Scientist: The target is a RelE/ParE family toxin from Algoriphagus, and the binder is a nanobody.
Target sequence: MASEYDVTWTDFAEKQLDMIFDYYLLEAGHGIARKIVLNLIRKVEILKSFPETGQIEHLLPDEFRYLVEGNYKILYFIDSKSVVVIDVFDTRRNHTGIKRALE
Starting nanobody, numbered straight along the chain: EVQLQASGGGLVQPGGSLRLSCAASGIKRKIYMMSWYRQAPGKQREVVATIFISGPPYYQDSVEGRFTISRDMAKNTVYLQMNSLKPEDTAVYFCNAVVINAGPEEYWGQGTQVTVSS

Predicted starting complex, target first:
Amino acid sequence: MASEYDVTWTDFAEKQLDMIFDYYLLEAGHGIARKIVLNLIRKVEILKSFPETGQIEHLLPDEFRYLVEGNYKILYFIDSKSVVVIDVFDTRRNHTGIKRALE
Amino acid sequence: EVQLQASGGGLVQPGGSLRLSCAASGIKRKIYMMSWYRQAPGKQREVVATIFISGPPYYQDSVEGRFTISRDMAKNTVYLQMNSLKPEDTAVYFCNAVVINAGPEEYWGQGTQVTVSS
Repeated sequence: MASEYDVTWTDFAEKQLDMIFDYYLLEAGHGIARKIVLNLIRKVEILKSFPETGQIEHLLPDEFRYLVEGNYKILYFIDSKSVVVIDVFDTRRNHTGIKRALE
Repeated sequence: EVQLQASGGGLVQPGGSLRLSCAASGIKRKIYMMSWYRQAPGKQREVVATIFISGPPYYQDSVEGRFTISRDMAKNTVYLQMNSLKPEDTAVYFCNAVVINAGPEEYWGQGTQVTVSS
């Protein structure tokens, strides 16, 4: 029987979703923007039952992992029975999420 | 169990106003965004307005300036203030919620009829 983890998003990670929505709202319209954000949220839901599904982020301690959805990397860490999503970023751009995790 | 209860529809004359409410119950997690959609007879359902945790709300071009979406975060309730109503606003209005950390991540309410007719 798999135990369920509490999955939460930091304020920074939620703001990253807002920025992604706003970007696609302008570039492709509401429907596409909504679909992209829903896909990211849906991808994270897997972690409730399978928190170790993501790949280990080798620039950080072993509790830090990531998932890939489309062009986006979803960075999270595992702490006891909690999964905390700390960043969502475009893999083709530089991001500060890894630095925030170290802080 | 998550439920969305939409209310506030009715019959109104052109130029009139209505205020729709959508109360979310059973949600113990954060609602990421809430939207109002509408579906007129013989047409596809379309987004009317969306409100986020932060940032400005989104409005469909045909309603911007006339409709205002707002929410009460303590009550998990979203509102749609509809002013200067036109016959083309006649539709069943549905609320939608996207929830972070829940499965399913998306919920739909029952519709409320808005009829704008002289």
All structures here are computed, and every change in binding reflects how a structure prediction model rates each variant's interface, not a measurement. Trial 1 makes two edits to the nanobody: Y to F at position 32 in CDR1 and A to R at position 102 in CDR3. What happens?

Colleague: The pair ranks far worse, so the parent sequence stays as it is. In the parent, Y32 packs on target L17 and V37 and hydrogen-bonds to D18, while A102 only grazes E45 and K48. The variant has no pose the model trusts. The edit to F removes a hydroxyl and the edit to R adds a charge, but the trial can't say which matters.

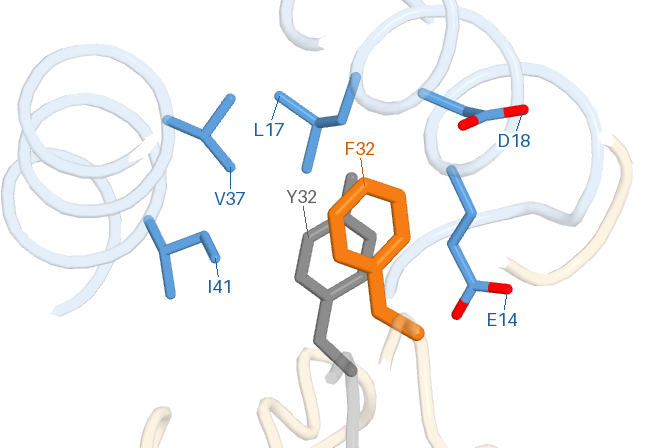
Y to F at position 32, near target residues E14, L17, D18, V37 and I41; the old side chain is gray, the new one orange and the target blue. In every panel, a dashed line is a polar contact in that particular model; only those that persist from model to model count as bonds in the text.

Scientist: Trial 2 puts leucine at three CDR3 positions: N to L at 96, I to L at 100 and E to L at 106.

Colleague: It is predicted to bind far more weakly, and the parent sequence is kept. N96 hydrogen-bonds to target R34 and E106 forms a salt bridge with it, while I100 packs on W9, E14 and I41. No reliable pose comes back. Leucine can't replace the polar and charged partners of R34, which probably hurts, though the edits aren't separated.

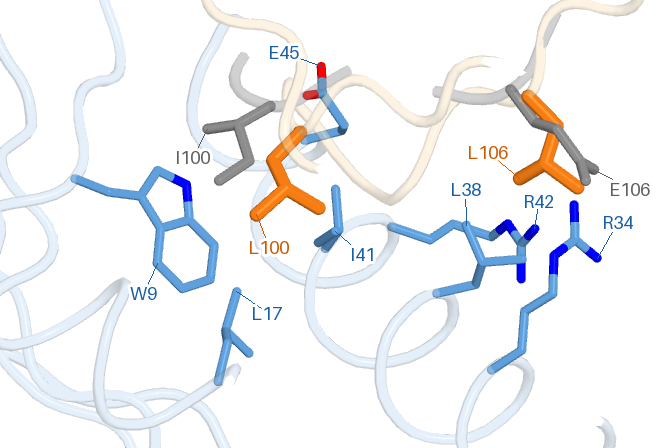
I to L at position 100 and E to L at position 106, laid onto the earlier design's pose, with target W9, L17, R34, L38, I41, R42 and E45.

Scientist: Trial 3 is a single edit, E to R at position 105 in CDR3.

Colleague: By the model, this variant is far less likely to bind, and it is dropped. E105 packs on target I41 and R42 and forms a salt bridge with R42. With R105 the placement is no longer dependable. The likely reason is charge: an attraction to R42 becomes a repulsion.

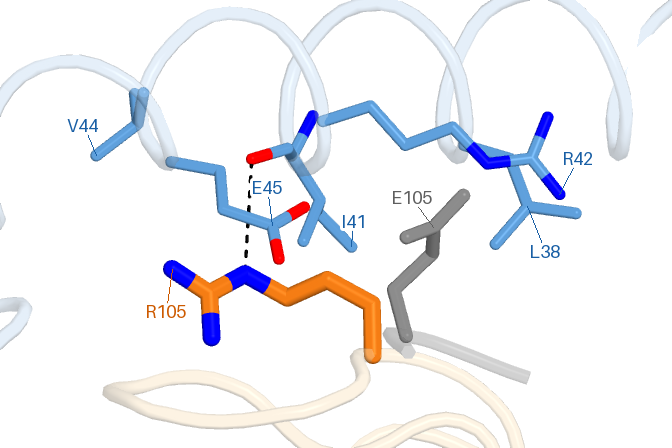
E to R at position 105, shown with target L38, I41, R42, V44 and E45.

Scientist: Trial 4 moves to CDR2, with Y to E at position 58.

Colleague: That ranks far worse, so Y58 remains. Its ring packs on target L25 and H30, and the variant gives no trustworthy pose. Glutamate is smaller, charged and not aromatic, so it is presumably a poor substitute against L25.

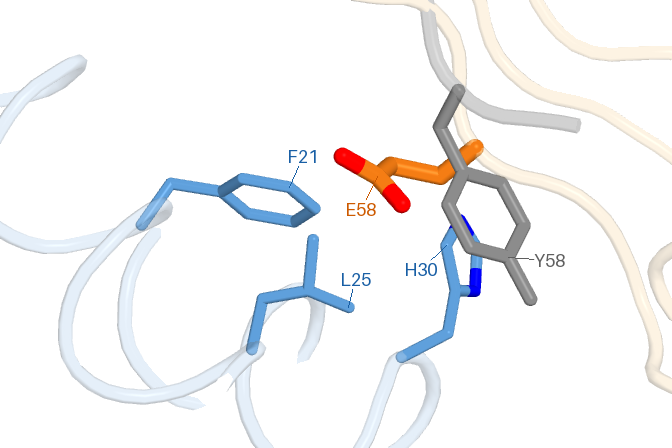
Y to E at position 58, shown with target F21, L25 and H30.

Scientist: Trial 5 combines K to I at position 30 in CDR1 with I to L at position 100 in CDR3.

Colleague: The model expects far weaker binding, and neither edit is carried forward. K30 packs on target E14 and forms a salt bridge with it; I100 touches W9, E14 and I41. The variant's pose is too uncertain to read. Isoleucine at 30 has no charge to offer E14, a plausible cost, but I100L is present too and may share the blame.

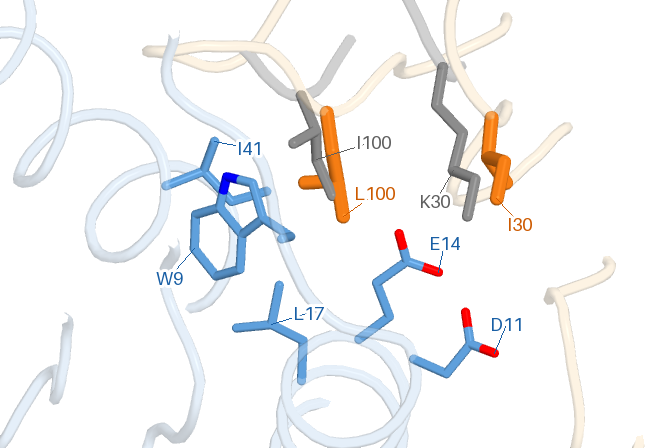
K to I at position 30 and I to L at position 100, shown with target W9, D11, E14, L17 and I41.

Scientist: Trial 6 pairs Y to E at position 32 in CDR1 with S to R at position 54 in CDR2.

Colleague: It ranks worse, and the parent sequence holds. Both original side chains hydrogen-bond to target D18, and Y32 also packs on L17 and V37. No firm pose replaces that arrangement. Glutamate at 32 would bring negative charge towards D18, which may be the problem; what R54 contributes can't be told apart.

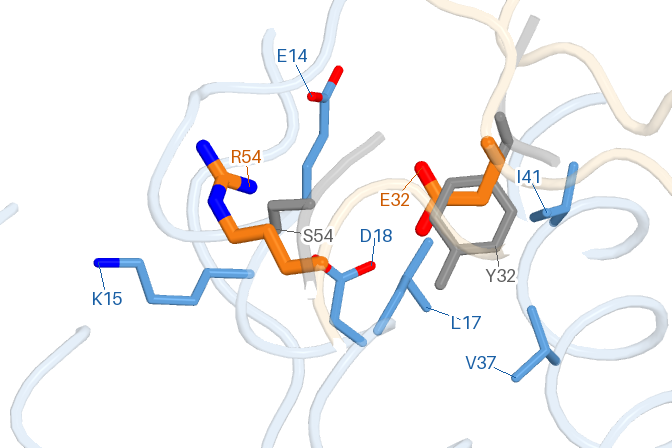
Y to E at position 32 and S to R at position 54, shown with target E14, K15, L17, D18, V37 and I41.

Scientist: Trial 7 returns to position 58, this time Y to L.

Colleague: This one too is predicted to bind far more weakly, so tyrosine stays. Leucine is greasy enough for target L25, yet the model can't place the variant with confidence. Since neither glutamate nor leucine serves here, the larger aromatic ring itself seems to matter against L25 and H30.

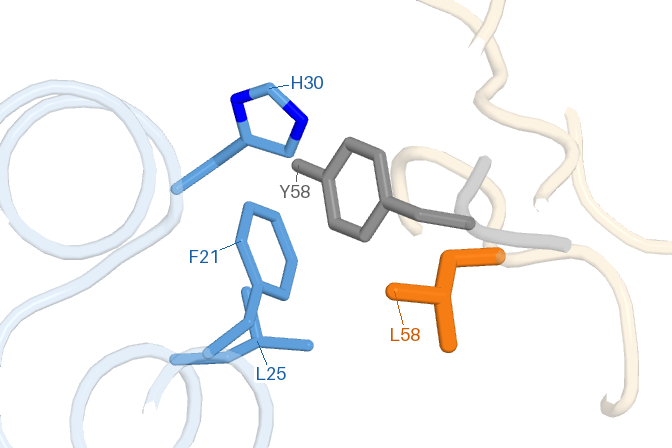
Y to L at position 58, shown with target F21, L25 and H30.

Scientist: Trial 8 is F to L at position 52 in CDR2.

Colleague: It ranks better, and L52 becomes part of the parent sequence. F52 packs on target F21; L52 packs on both F21 and D18. Nearby, Y32 now also reaches I41, I53 packs on E14, and the backbone of S54 hydrogen-bonds to D18, while M33 loses R34. A smaller side chain may let its neighbours settle closer.

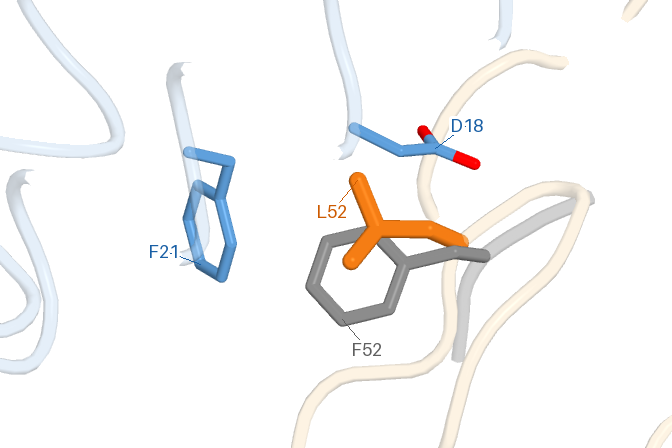
F to L at position 52, shown with target D18 and F21.

Scientist: Trial 9 adds two acids to that new parent: S to D at position 35 in CDR1 and N to D at position 96 in CDR3.

Colleague: The result is less likely to bind, by the model, and isn't kept. On paper it gains: D35, where serine had no steady contact, hydrogen-bonds to target H30, and both aspartates form salt bridges with R34. Elsewhere, R29 loses its salt bridge with D6 and the backbone of N101 loses E45. With E106 already paired to R34, the acids may crowd one another.

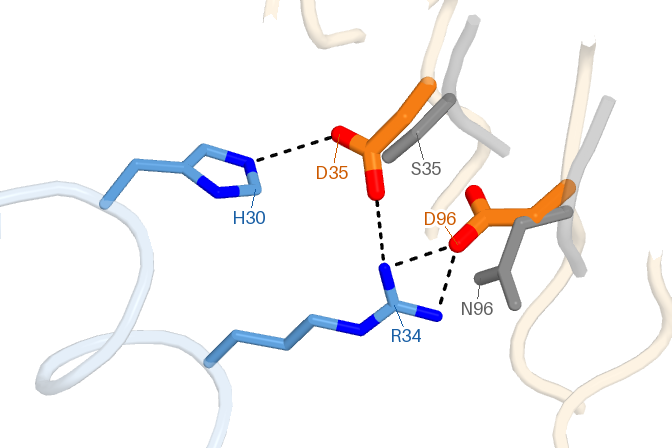
S to D at position 35 and N to D at position 96, shown with target H30 and R34.

Scientist: Trial 10 makes three edits: Y to F at position 32 in CDR1, and E to P at 105 and E to D at 106 in CDR3.

Colleague: Together they are predicted to bind more tightly, and all three enter the parent sequence. F32 gives up the hydrogen bonds to D18 but still packs on L17, D18 and V37. P105 drops the salt bridge with R42 yet packs on L38, I41 and R42. D106 keeps its salt bridge with R34. One possible gain is that E105 sat close to the like-charged E45, and proline removes that charge. The trial doesn't isolate any edit, but it does show that F32 can sit in a better-ranked design.

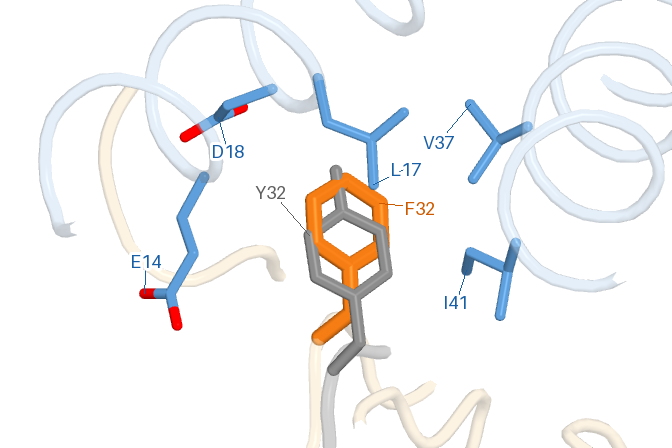
Y to F at position 32, shown with target E14, L17, D18, V37 and I41.

Scientist: Trial 11 tries S to N at position 35 in CDR1, Y to R at 58 in CDR2 and V to P at 98 in CDR3.

Colleague: It ranks far worse, and the parent sequence is unchanged. S35 only brushes target H30, Y58 packs on L25 and H30, and V98 packs on L38. The variant's pose can't be relied on. Losing the ring at 58 is a likely contributor, in keeping with the earlier edits there, but the other two can't be cleared.

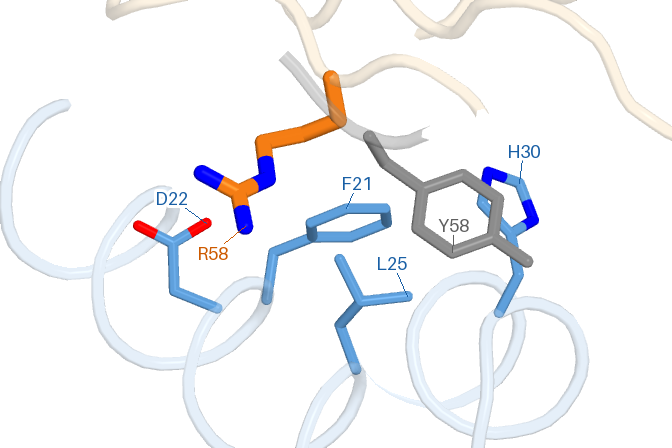
Y to R at position 58, shown with target F21, D22, L25 and H30.

Scientist: Trial 12 is K to R at position 30 in CDR1 with N to G at position 101 in CDR3.

Colleague: The pair is more likely to bind, by the model, so both edits are carried forward. K30 has a salt bridge with target E14; R30 has one with E14 and another with D11. G101 stays only loosely near V7 and W9, while its neighbour A102 now packs on V7. Reaching a second acid probably helps, though the glycine's share is unknown.

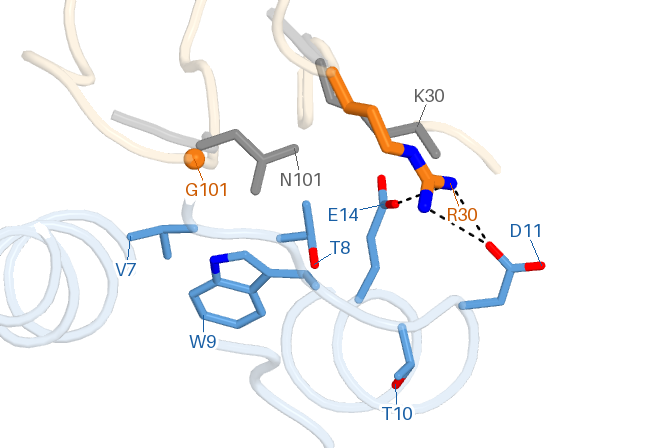
K to R at position 30 and N to G at position 101, shown with target V7, T8, W9, T10, D11 and E14.

Scientist: Trial 13 takes S to D at position 54 and Y to F at 58, both in CDR2, plus D to H at 106 in CDR3.

Colleague: This trio ranks worse and is set aside. F58 keeps the packing on target L25 and H30. D54 swaps a hydrogen bond to D18 for a salt bridge with K15, but sits close to D18's like charge. H106 still packs on L38 but loses the salt bridge with R34, perhaps the main cost.

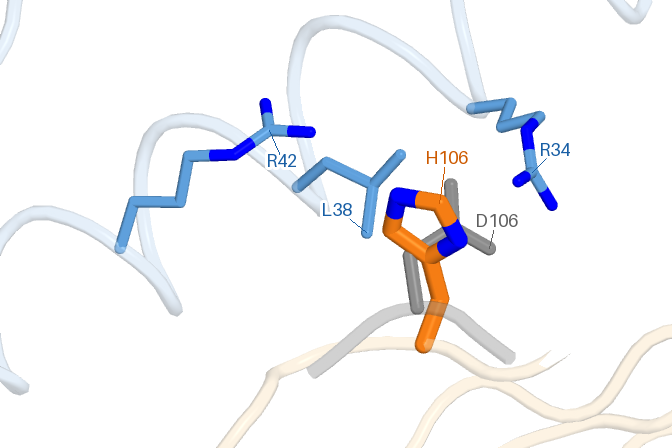
D to H at position 106, shown with target R34, L38 and R42.

Scientist: Trial 14 is one edit, G to K at position 103 in CDR3.

Colleague: Predicted binding weakens, and G103 stays. The glycine only skims target E45 and K48, and the lysine finds no steady contact. R29 gains a salt bridge with D6 and the backbone of G101 a hydrogen bond to K48, but A102 stops packing on V7 and K48. The bulkier, charged side chain may disturb that packing.

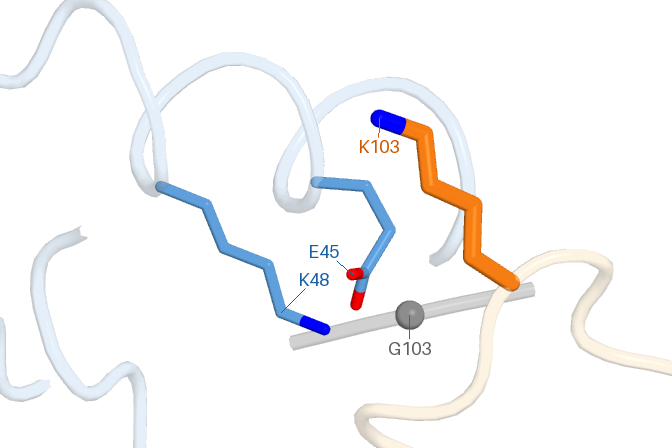
G to K at position 103, shown with target E45 and K48.

Scientist: Trial 15 combines L to R at position 52 in CDR2 with G to S at 101 and P to L at 105 in CDR3.

Colleague: It is predicted to bind far more weakly, so the parent sequence stands. R52 actually gains salt bridges with target D18 and D22 while still packing on D18 and F21. S101 has no steady contact, L105 loses L38, and I100 loses I41. Those losses look too small to account for so large a drop, so the contacts leave it unexplained.

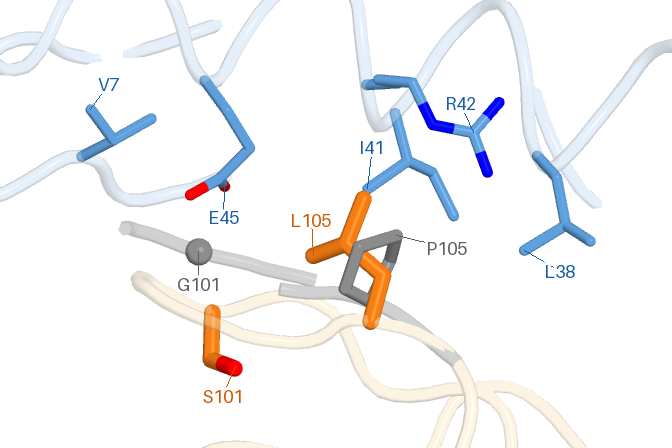
G to S at position 101 and P to L at position 105, shown with target V7, L38, I41, R42 and E45.

Scientist: Trial 16 pairs T to S at position 50 in CDR2 with D to G at 106 in CDR3.

Colleague: The variant ranks worse and isn't adopted. S50 keeps the hydrogen bond to target H30, but G106 has no steady contact, so the salt bridge with R34 and the packing on L38 both go. Losing that negative charge is the likelier reason.

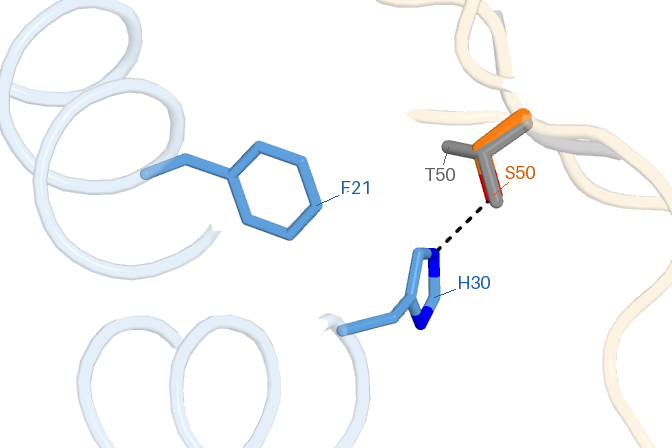
T to S at position 50, shown with target F21 and H30.

Scientist: Which design comes out on top, then?

Colleague: The one from trial 12, carrying K30R, Y32F, F52L, N101G, E105P and E106D. It ranks far better than the starting nanobody, and the model is confident of its interface, though whether it really binds is unknown.
Final sequence: EVQLQASGGGLVQPGGSLRLSCAASGIKRRIFMMSWYRQAPGKQREVVATILISGPPYYQDSVEGRFTISRDMAKNTVYLQMNSLKPEDTAVYFCNAVVIGAGPPDYWGQGTQVTVSS

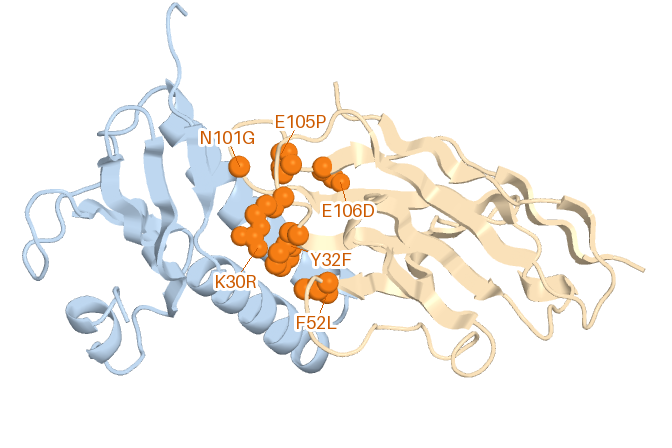
The whole final complex, with the target pale blue, the binder pale orange and the side chains that differ from the start as orange spheres.

Scientist: So what does this target want from a binder?

Colleague: The predictions favor matching its charges and filling its greasy patches. At position 30, a positive side chain suits target E14, and arginine also reaches D11. At 106, they favor an acid for R34: leucine, histidine and glycine all sit in weaker variants, though never alone. N96 also serves R34, and neither leucine nor aspartate improves on it in company.

Position 58 wants a large aromatic ring against L25 and H30. Glutamate and leucine each fail there alone; phenylalanine keeps the contacts, but its own effect is untested. At 52, leucine beats phenylalanine against F21 and D18. Position 32 accepts tyrosine or phenylalanine beside L17 and V37, and I100 is best left alone, since leucine appears there only in losing sets.

Avoid arginine at 105, next to R42; proline is part of a better-ranked set. Avoid lysine at 103, where glycine does better. And don't simply count salt bridges: trials 9 and 15 both gain some and still rank lower.